# Editing a minibinder against a HicB-like antitoxin domain protein

The target is a HicB-like antitoxin domain-containing protein from Photobacterium rosenbergii, and the binder is a 63-residue helical miniprotein.

Target sequence: MWIITNQFQNSKYTLLKYPIVITVGQNESPHGICFPDFAWCFSAAETIQDIIPKAKMTLQKHVDCMKSSGMKIPPPSKLSCLTDQGQYSNPSTLFALIEVDI

Starting binder: PETILDLIIELVEQVPGATSFIRQNVRRNGDSFDELREMVKDDPERLAALDKLEKAVEEAEAQ

In silico complex, binder last:
Amino acid sequence: MWIITNQFQNSKYTLLKYPIVITVGQNESPHGICFPDFAWCFSAAETIQDIIPKAKMTLQKHVDCMKSSGMKIPPPSKLSCLTDQGQYSNPSTLFALIEVDI
Amino acid sequence: PETILDLIIELVEQVPGATSFIRQNVRRNGDSFDELREMVKDDPERLAALDKLEKAVEEAEAQ
Repeated sequence: MWIITNQFQNSKYTLLKYPIVITVGQNESPHGICFPDFAWCFSAAETIQDIIPKAKMTLQKHVDCMKSSGMKIPPPSKLSCLTDQGQYSNPSTLFALIEVDI
Repeated sequence: PETILDLIIELVEQVPGATSFIRQNVRRNGDSFDELREMVKDDPERLAALDKLEKAVEEAEAQ
């Protein structure tokens, strides 16, 4: 049995890696970010370099909202399952894994 | 406290083309506006904001 001491040492959160799907923006369009495991979770970044930081911040806020509402956090999808589906086959689509505290 | 709906509305207000992006991915993911509505069912101001969001997302493809 895991016993959590939350007052002095640490709060123990589960750190999980979730896939994100990136739609690379053209010209002046921002890059779109979606989170296949999380309903209604979306983000955007103005530059390639901002994608991962923005995605992590957005997902953490979304998870915090879910926890506040008493919703259960879904397990991560496997990246290979997403890449095998035809609905993410657009050539401007990128995939990445990001960590979040659950 | 901030809700998932609040996060979506902030994105739509700050990012051009966000409604079109949301529409494409909502259909792909099978997300439902009924899910959002249930989350804010006891909040009339957020229910009104959700109705506006739903209209904007549905109309994004007409442009």

The site spans target strand residues G32 to C34, S43 and A44, a loop bearing W40 and F42, and a helix bearing K61 and H62. All structures and outcomes here are computed from models of the interface, not measured. The starting design is the first lead.

## Step 1

The edits are L11->V, Q14->E and V15->H. Binder L11 touches target F42 and S43, V15 touches P30 and A44, and Q14 has no steady partner.

The set is expected to hurt. E14 forms a salt bridge with target K54 and H15 hydrogen-bonds to A44, E46 and K54, but the binder shifts, losing contact with I33, C34 and Q87. The smaller V11 may seat helix 1 differently.

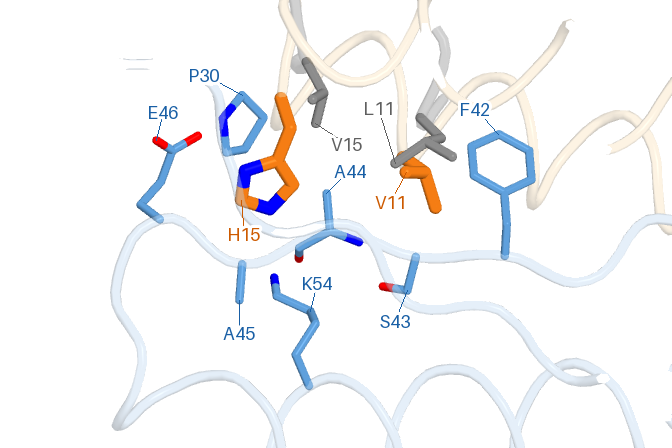
V15->H and L11->V near target F42, A44, E46 and K54, with old side chains gray, new ones orange and target residues blue. Only one of the repeated predictions is pictured each time, with dashes for its possible hydrogen bonds; some don't hold up in repeat predictions, and the text doesn't count them.

## Step 2

Next come E2->L, R28->K and F33->H. Binder E2 grazes target C65, R28 lies against Q87 and Y88, and F33 against W40.

The calculation strongly disfavors them. L2 reaches target C65 and H33 stays on W40, while K28 has no steady partner. Histidine may be too polar a cover for tryptophan.

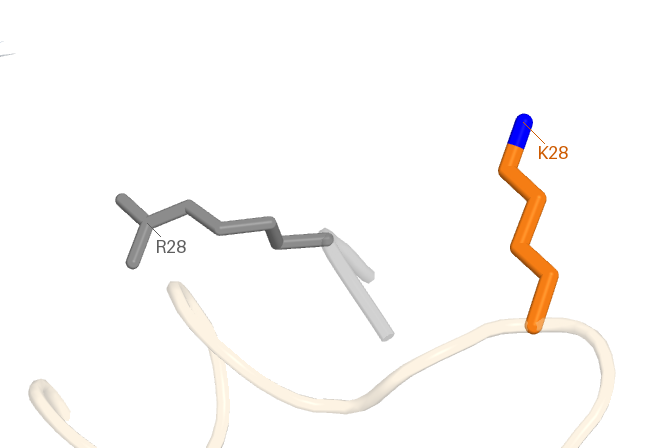
R28->K, with the old binder overlaid on the new pose and no target residue close enough to draw.

## Step 3

This step combines E2->Y, I4->P, F21->H and E35->Y. Binder I4 touches target H62, and F21 covers G32, I33 and F42; E2 and E35 are peripheral.

The result is predicted to be very damaging. The binder adopts another pose, with H21 hydrogen-bonding to target T23 and T93 and P4 out of contact. Proline may disturb the start of helix 1.

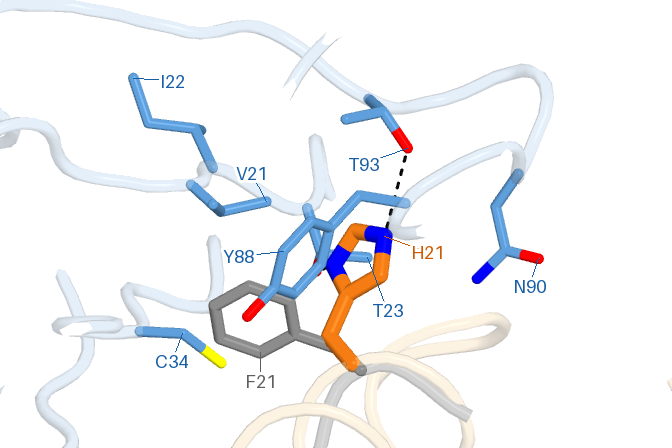
F21->H near target T23, Y88 and T93, with the old binder overlaid on the new pose.

## Step 4

I4->L, F21->G and F33->I alter binder residues touching target H62, the G32 strand and W40, respectively.

They are expected to hurt badly, and no reliable pose emerges. Glycine removes a side chain and favors helices poorly, which may contribute.

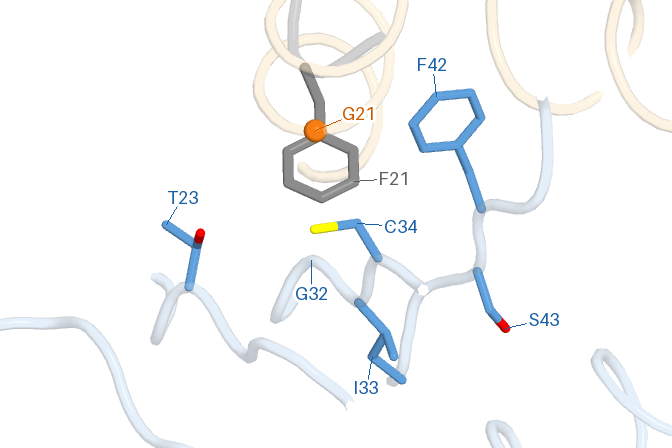
F21->G near target G32, I33 and F42, overlaid on the earlier pose.

## Step 5

I8->E, D31->E and F33->L all change neighbors of target W40, whose backbone hydrogen-bonds to binder D31.

The prediction is strongly deleterious, with placement uncertain. Burying E8's charge beside the tryptophan is a plausible cost.

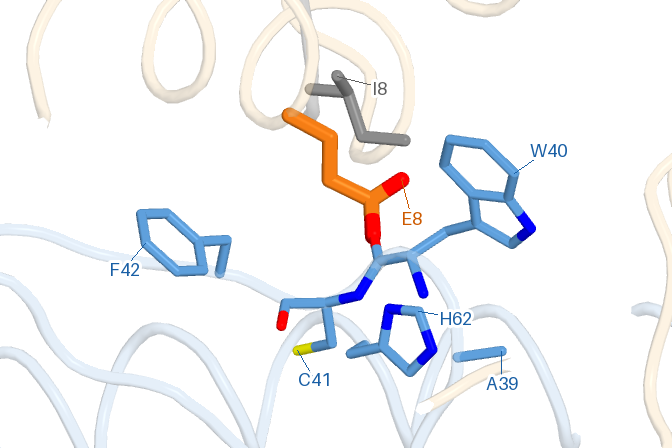
I8->E near target W40, F42 and H62.

## Step 6

The edits are P16->A, F21->M, R28->I and E35->H. Binder F21 and R28 contact the target's G32 strand and Q87 region; P16 only brushes P30, and E35 brushes A39 and W40.

This variant is heavily disfavored. Without a dependable pose, the cause stays open.

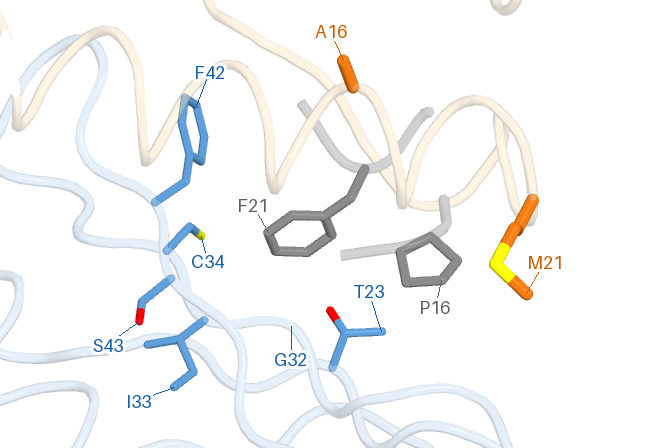
F21->M and P16->A near target G32, I33 and F42, overlaid on the earlier pose.

## Step 7

L7->K, L11->G, F21->Y and D31->F come together. Binder L7 touches target K61, L11 and F21 share F42, and D31 meets A39 and W40.

The calculation finds them severely damaging and cannot place the binder reliably. K7 may repel target K61, while G11 gives up a nonpolar side chain.

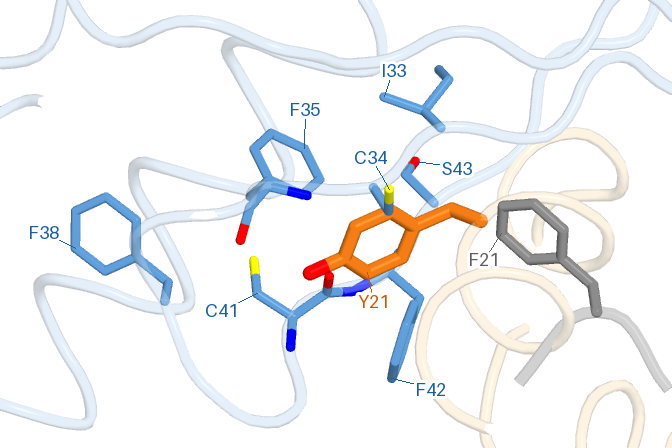
F21->Y near target I33, C34 and F42, overlaid on the earlier pose.

## Step 8

Here the edits are I22->D, N25->I, R28->L and D31->Y. Binder I22 and N25 flank target F42, R28 touches Q87 and Y88, and D31 touches A39 and W40.

A large loss is predicted, with no trustworthy pose. Aspartate is probably a poor partner for the phenylalanine ring.

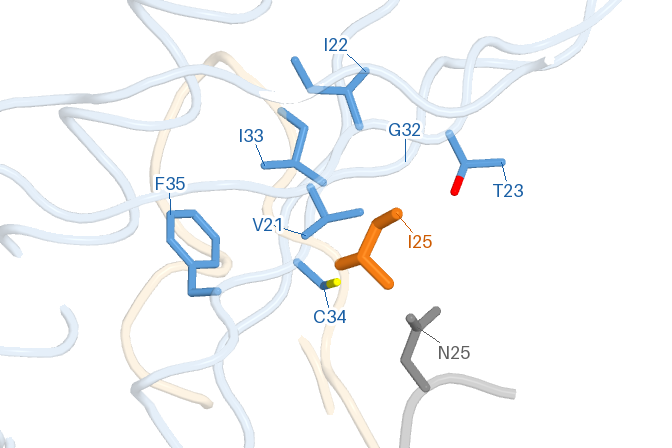
N25->I near target T23, I33 and C34, overlaid on the earlier pose.

## Step 9

This step tries T3->Y, I8->L and N25->Y. Binder T3 skims target C65, I8 touches W40, and N25 touches C34 and F42.

The combination is strongly disfavored. Y3 spreads over the target helix, and Y25 hydrogen-bonds to the W40 backbone. However, the pose shifts: binder I4 leaves H62, and F21 leaves I33 and F42. The tyrosines may displace more than they add.

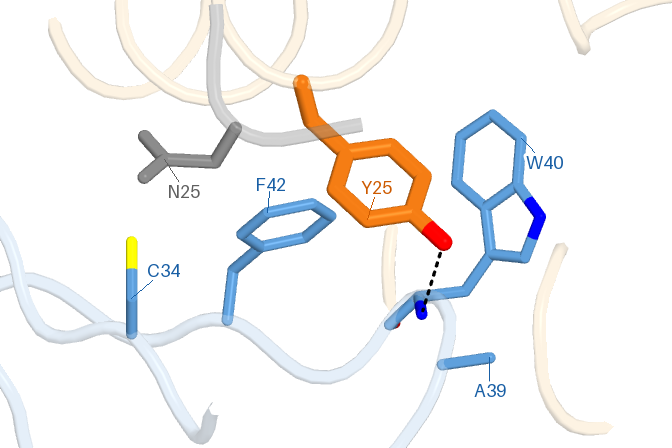
N25->Y near target C34, W40 and F42.

## Step 10

The edits are I8->Y, R28->S, N29->L and E35->V. Binder I8 rests on target W40 and R28 on Q87 and Y88; N29 and E35 make only glancing contact.

They are expected to hurt greatly, leaving the pose unresolved. Tyrosine may be too bulky at position 8.

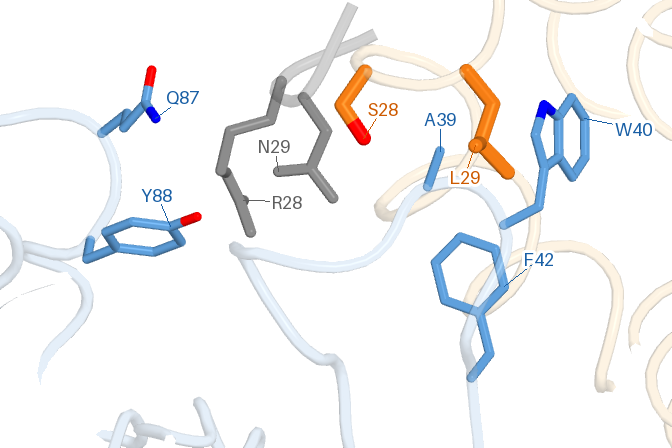
R28->S and N29->L near target Q87 and Y88, overlaid on the earlier pose.

## Step 11

V15->I, F21->V, E35->M and M39->I follow. Binder V15 touches target P30 and A44, F21 covers G32, I33 and F42, E35 brushes A39 and W40, and M39 touches M71.

The set is predicted to be neutral, so the lead stays. V21 keeps only target G32, while I15 extends to E46 and M35 settles against A39 and W40. Gains may offset losses, and position 21 apparently need not be aromatic.

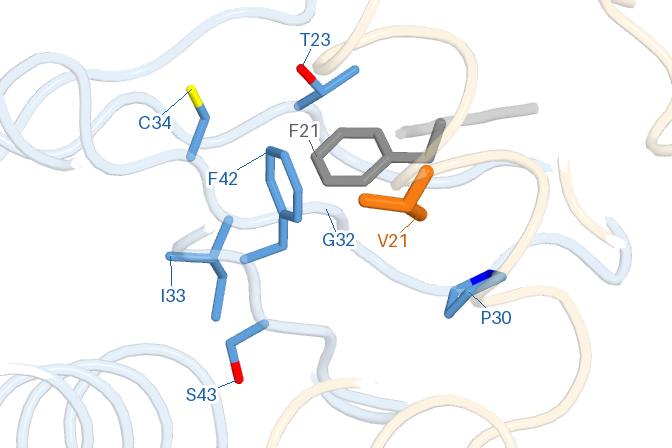
F21->V near target G32, I33 and F42.

## Step 12

Next are L11->I, E35->L and L36->Y. Binder L11 touches target F42 and S43, L36 touches W40, and E35 lies at that loop's edge.

The prediction is highly deleterious, with no reliable placement. As with valine in step 1, branching near the backbone may fit position 11 poorly, though neither edit is isolated.

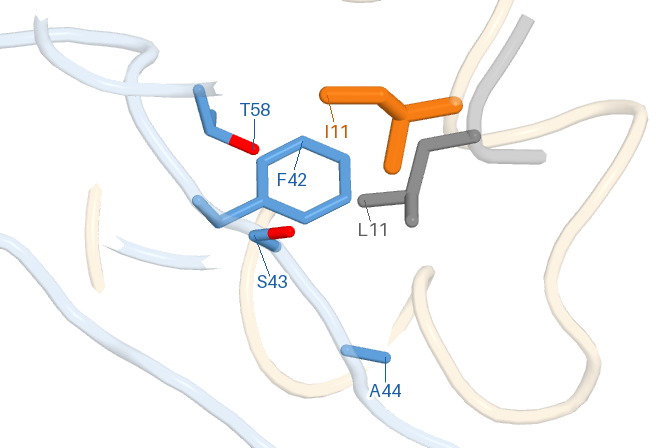
L11->I near target F42, S43 and A44.

## Step 13

The edits are E2->P, R28->L, M39->Q and V57->I. Binder E2 grazes target C65, R28 touches Q87 and Y88, M39 touches M71, and V57 has no steady partner.

They are predicted to be beneficial, and all enter the current lead. P2 rests against target C65 and I57 reaches W40, while L28 and Q39 largely withdraw. Added nonpolar contact may outweigh those losses. R28's contacts appear dispensable, which points toward F33->H or E2->L in step 2.

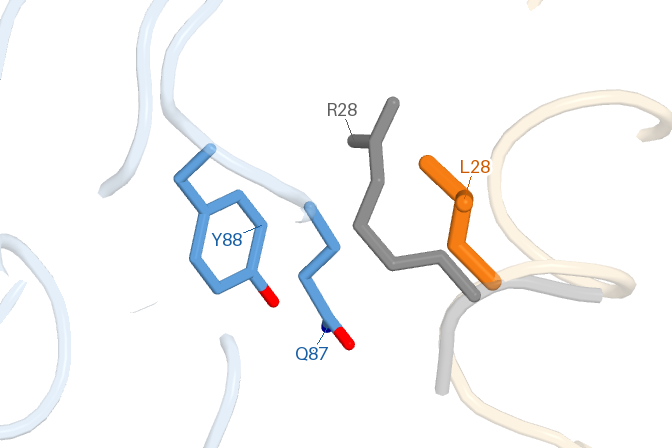
R28->L near target Q87 and Y88.

## Step 14

F21->R, F33->R and I57->L are made on the current lead. Binder F21 covers the target's G32 strand, while F33 and I57 touch W40.

The calculation sharply disfavors them and yields no dependable pose. The arginines probably bring charge into nonpolar patches.

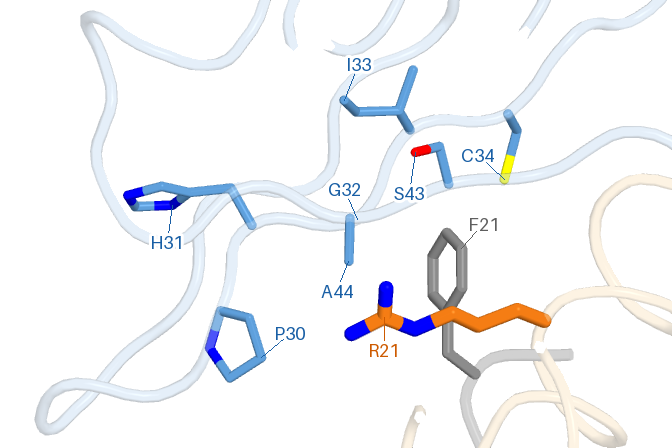
F21->R near target G32, I33 and C34.

## Step 15

This step combines L7->V, D31->N, F33->D and L36->I. Binder L7 touches target K61 and C65; the others border W40.

The outcome is predicted to be very damaging, with the binder's position uncertain. Aspartate replacing an aromatic neighbor of W40 is a likely contributor.

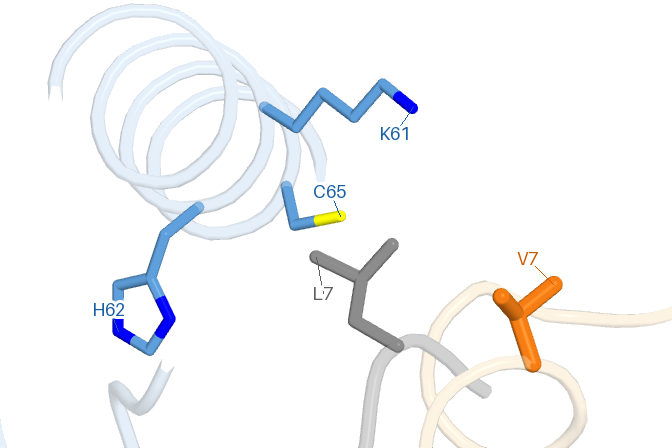
L7->V near target K61, H62 and C65, overlaid on the earlier pose.

## Step 16

L7->Q, F21->Q and I22->M change binder residues touching the target helix, the G32 strand and F42, respectively.

They are expected to hurt substantially, and no credible pose results. The glutamines may leave polar groups buried without partners.

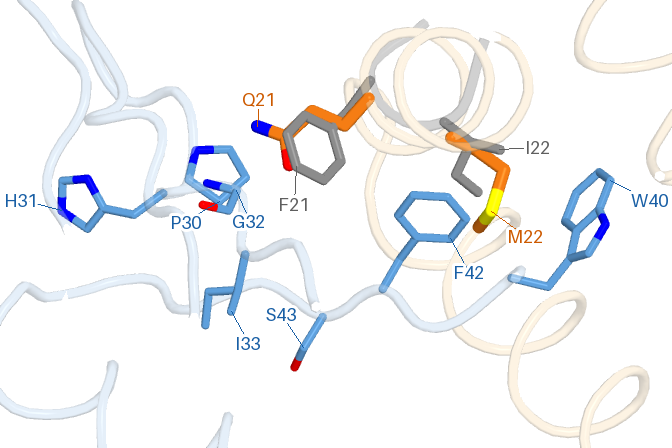
F21->Q and I22->M near target G32, I33 and F42, overlaid on the earlier pose.

## Step 17

The edits are L7->Y, I22->F, N25->T and E35->S. Binder L7 meets target K61 and C65, I22 and N25 meet F42, and E35 is peripheral.

This set is strongly disfavored, and its pose is unreliable. Rings at positions 7 and 22 may crowd the interface.

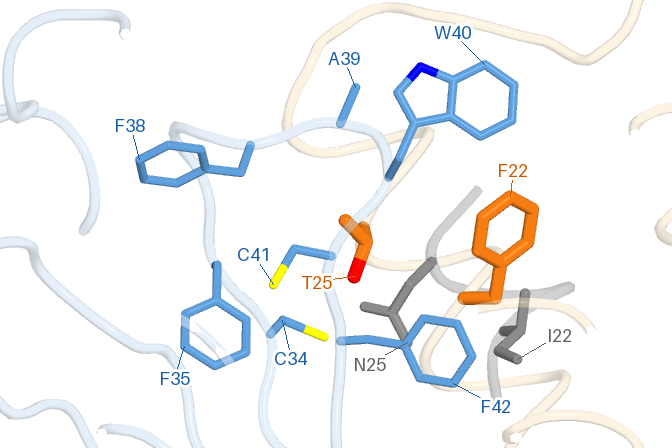
N25->T and I22->F near target C34, W40 and F42.

## Step 18

V15->H, N25->Q and D31->Y come next. Binder V15 touches target P30 and A44, N25 touches C34 and F42, and D31 hydrogen-bonds to the W40 backbone.

They are predicted to be advantageous and join the current lead. H15 hydrogen-bonds to target E46 and K54, Q25 keeps its partners, and Y31 covers A39, W40 and F42. That coverage may repay the lost D31 and S32 hydrogen bonds to W40. H15 and Y31 also appear in disfavored steps 1 and 8, so accompanying edits evidently matter.

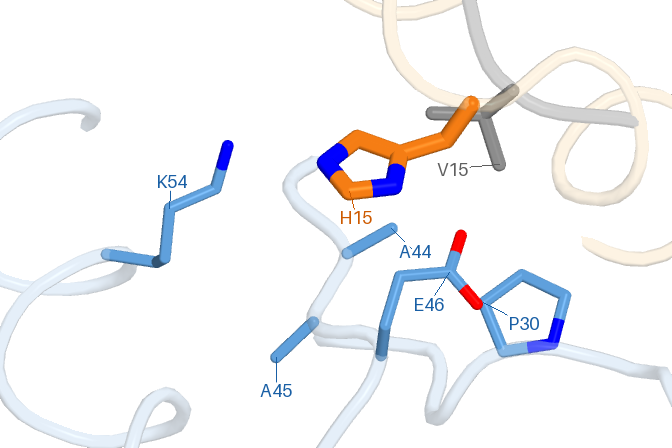
V15->H near target A44, E46 and K54.

## Step 19

The edits are I22->Y, S32->P, E35->V and L36->A. Binder I22 touches target F42; around W40, S32 grazes, E35 now hydrogen-bonds and L36 makes nonpolar contact.

A large loss is expected, so the lead stands. Y22 reaches target F42 and A44, but P32, V35 and A36 all disengage. Helix 1 gains contact with W40, apparently without compensating.

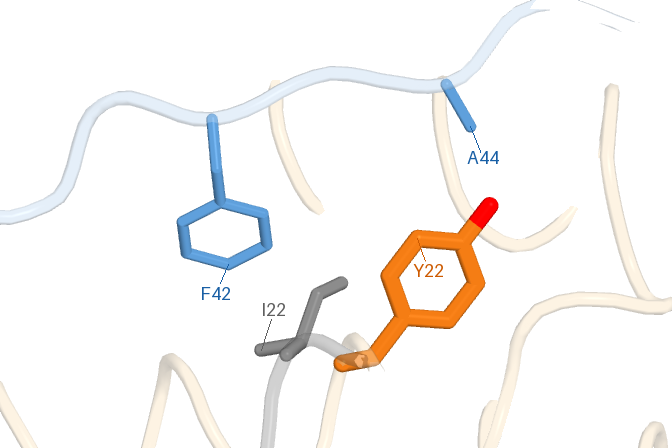
I22->Y near target F42 and A44.

## The best design

The step 18 lead is best overall, carrying E2->P, V15->H, N25->Q, R28->L, D31->Y, M39->Q and V57->I. Its interface is confidently predicted, although I57's contact with target W40 does not persist.

Final binder: PPTILDLIIELVEQHPGATSFIRQQVRLNGYSFDELREQVKDDPERLAALDKLEKAIEEAEAQ

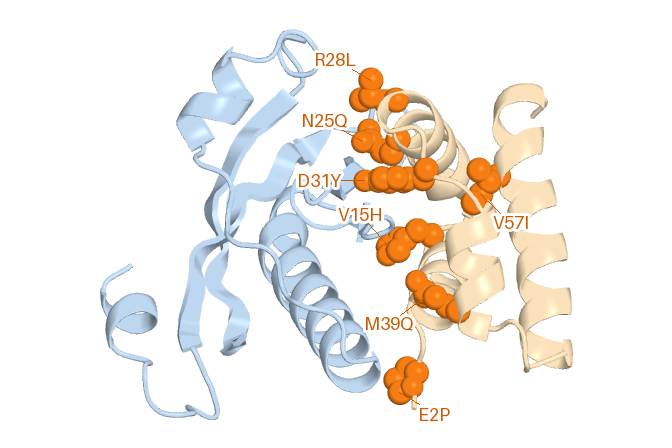
The final complex, with the target pale blue, the binder pale orange and changed side chains as orange spheres.

## What this target wants

The predictions favor nonpolar cover for target W40 and F42: aliphatic binder I8, L11, I22, V26 and L36, with aromatic Y31 and F33. Binder P2, I4 and L7 line the target helix, while position 21 suits a hydrophobic side chain over the G32 strand.

Polar groups fit around the edges, with binder H15 meeting target E46 and K54, E10 pairing with K61, Q25 lying by C34, and E35 hydrogen-bonding to W40.

Variants with charge at binder positions 7, 8, 21, 22 or 33, glycine at 11 or 21, or extra rings at 7, 8, 22, 25 or 36 are all disfavored. Because every step combines edits, these single-position preferences remain inferences.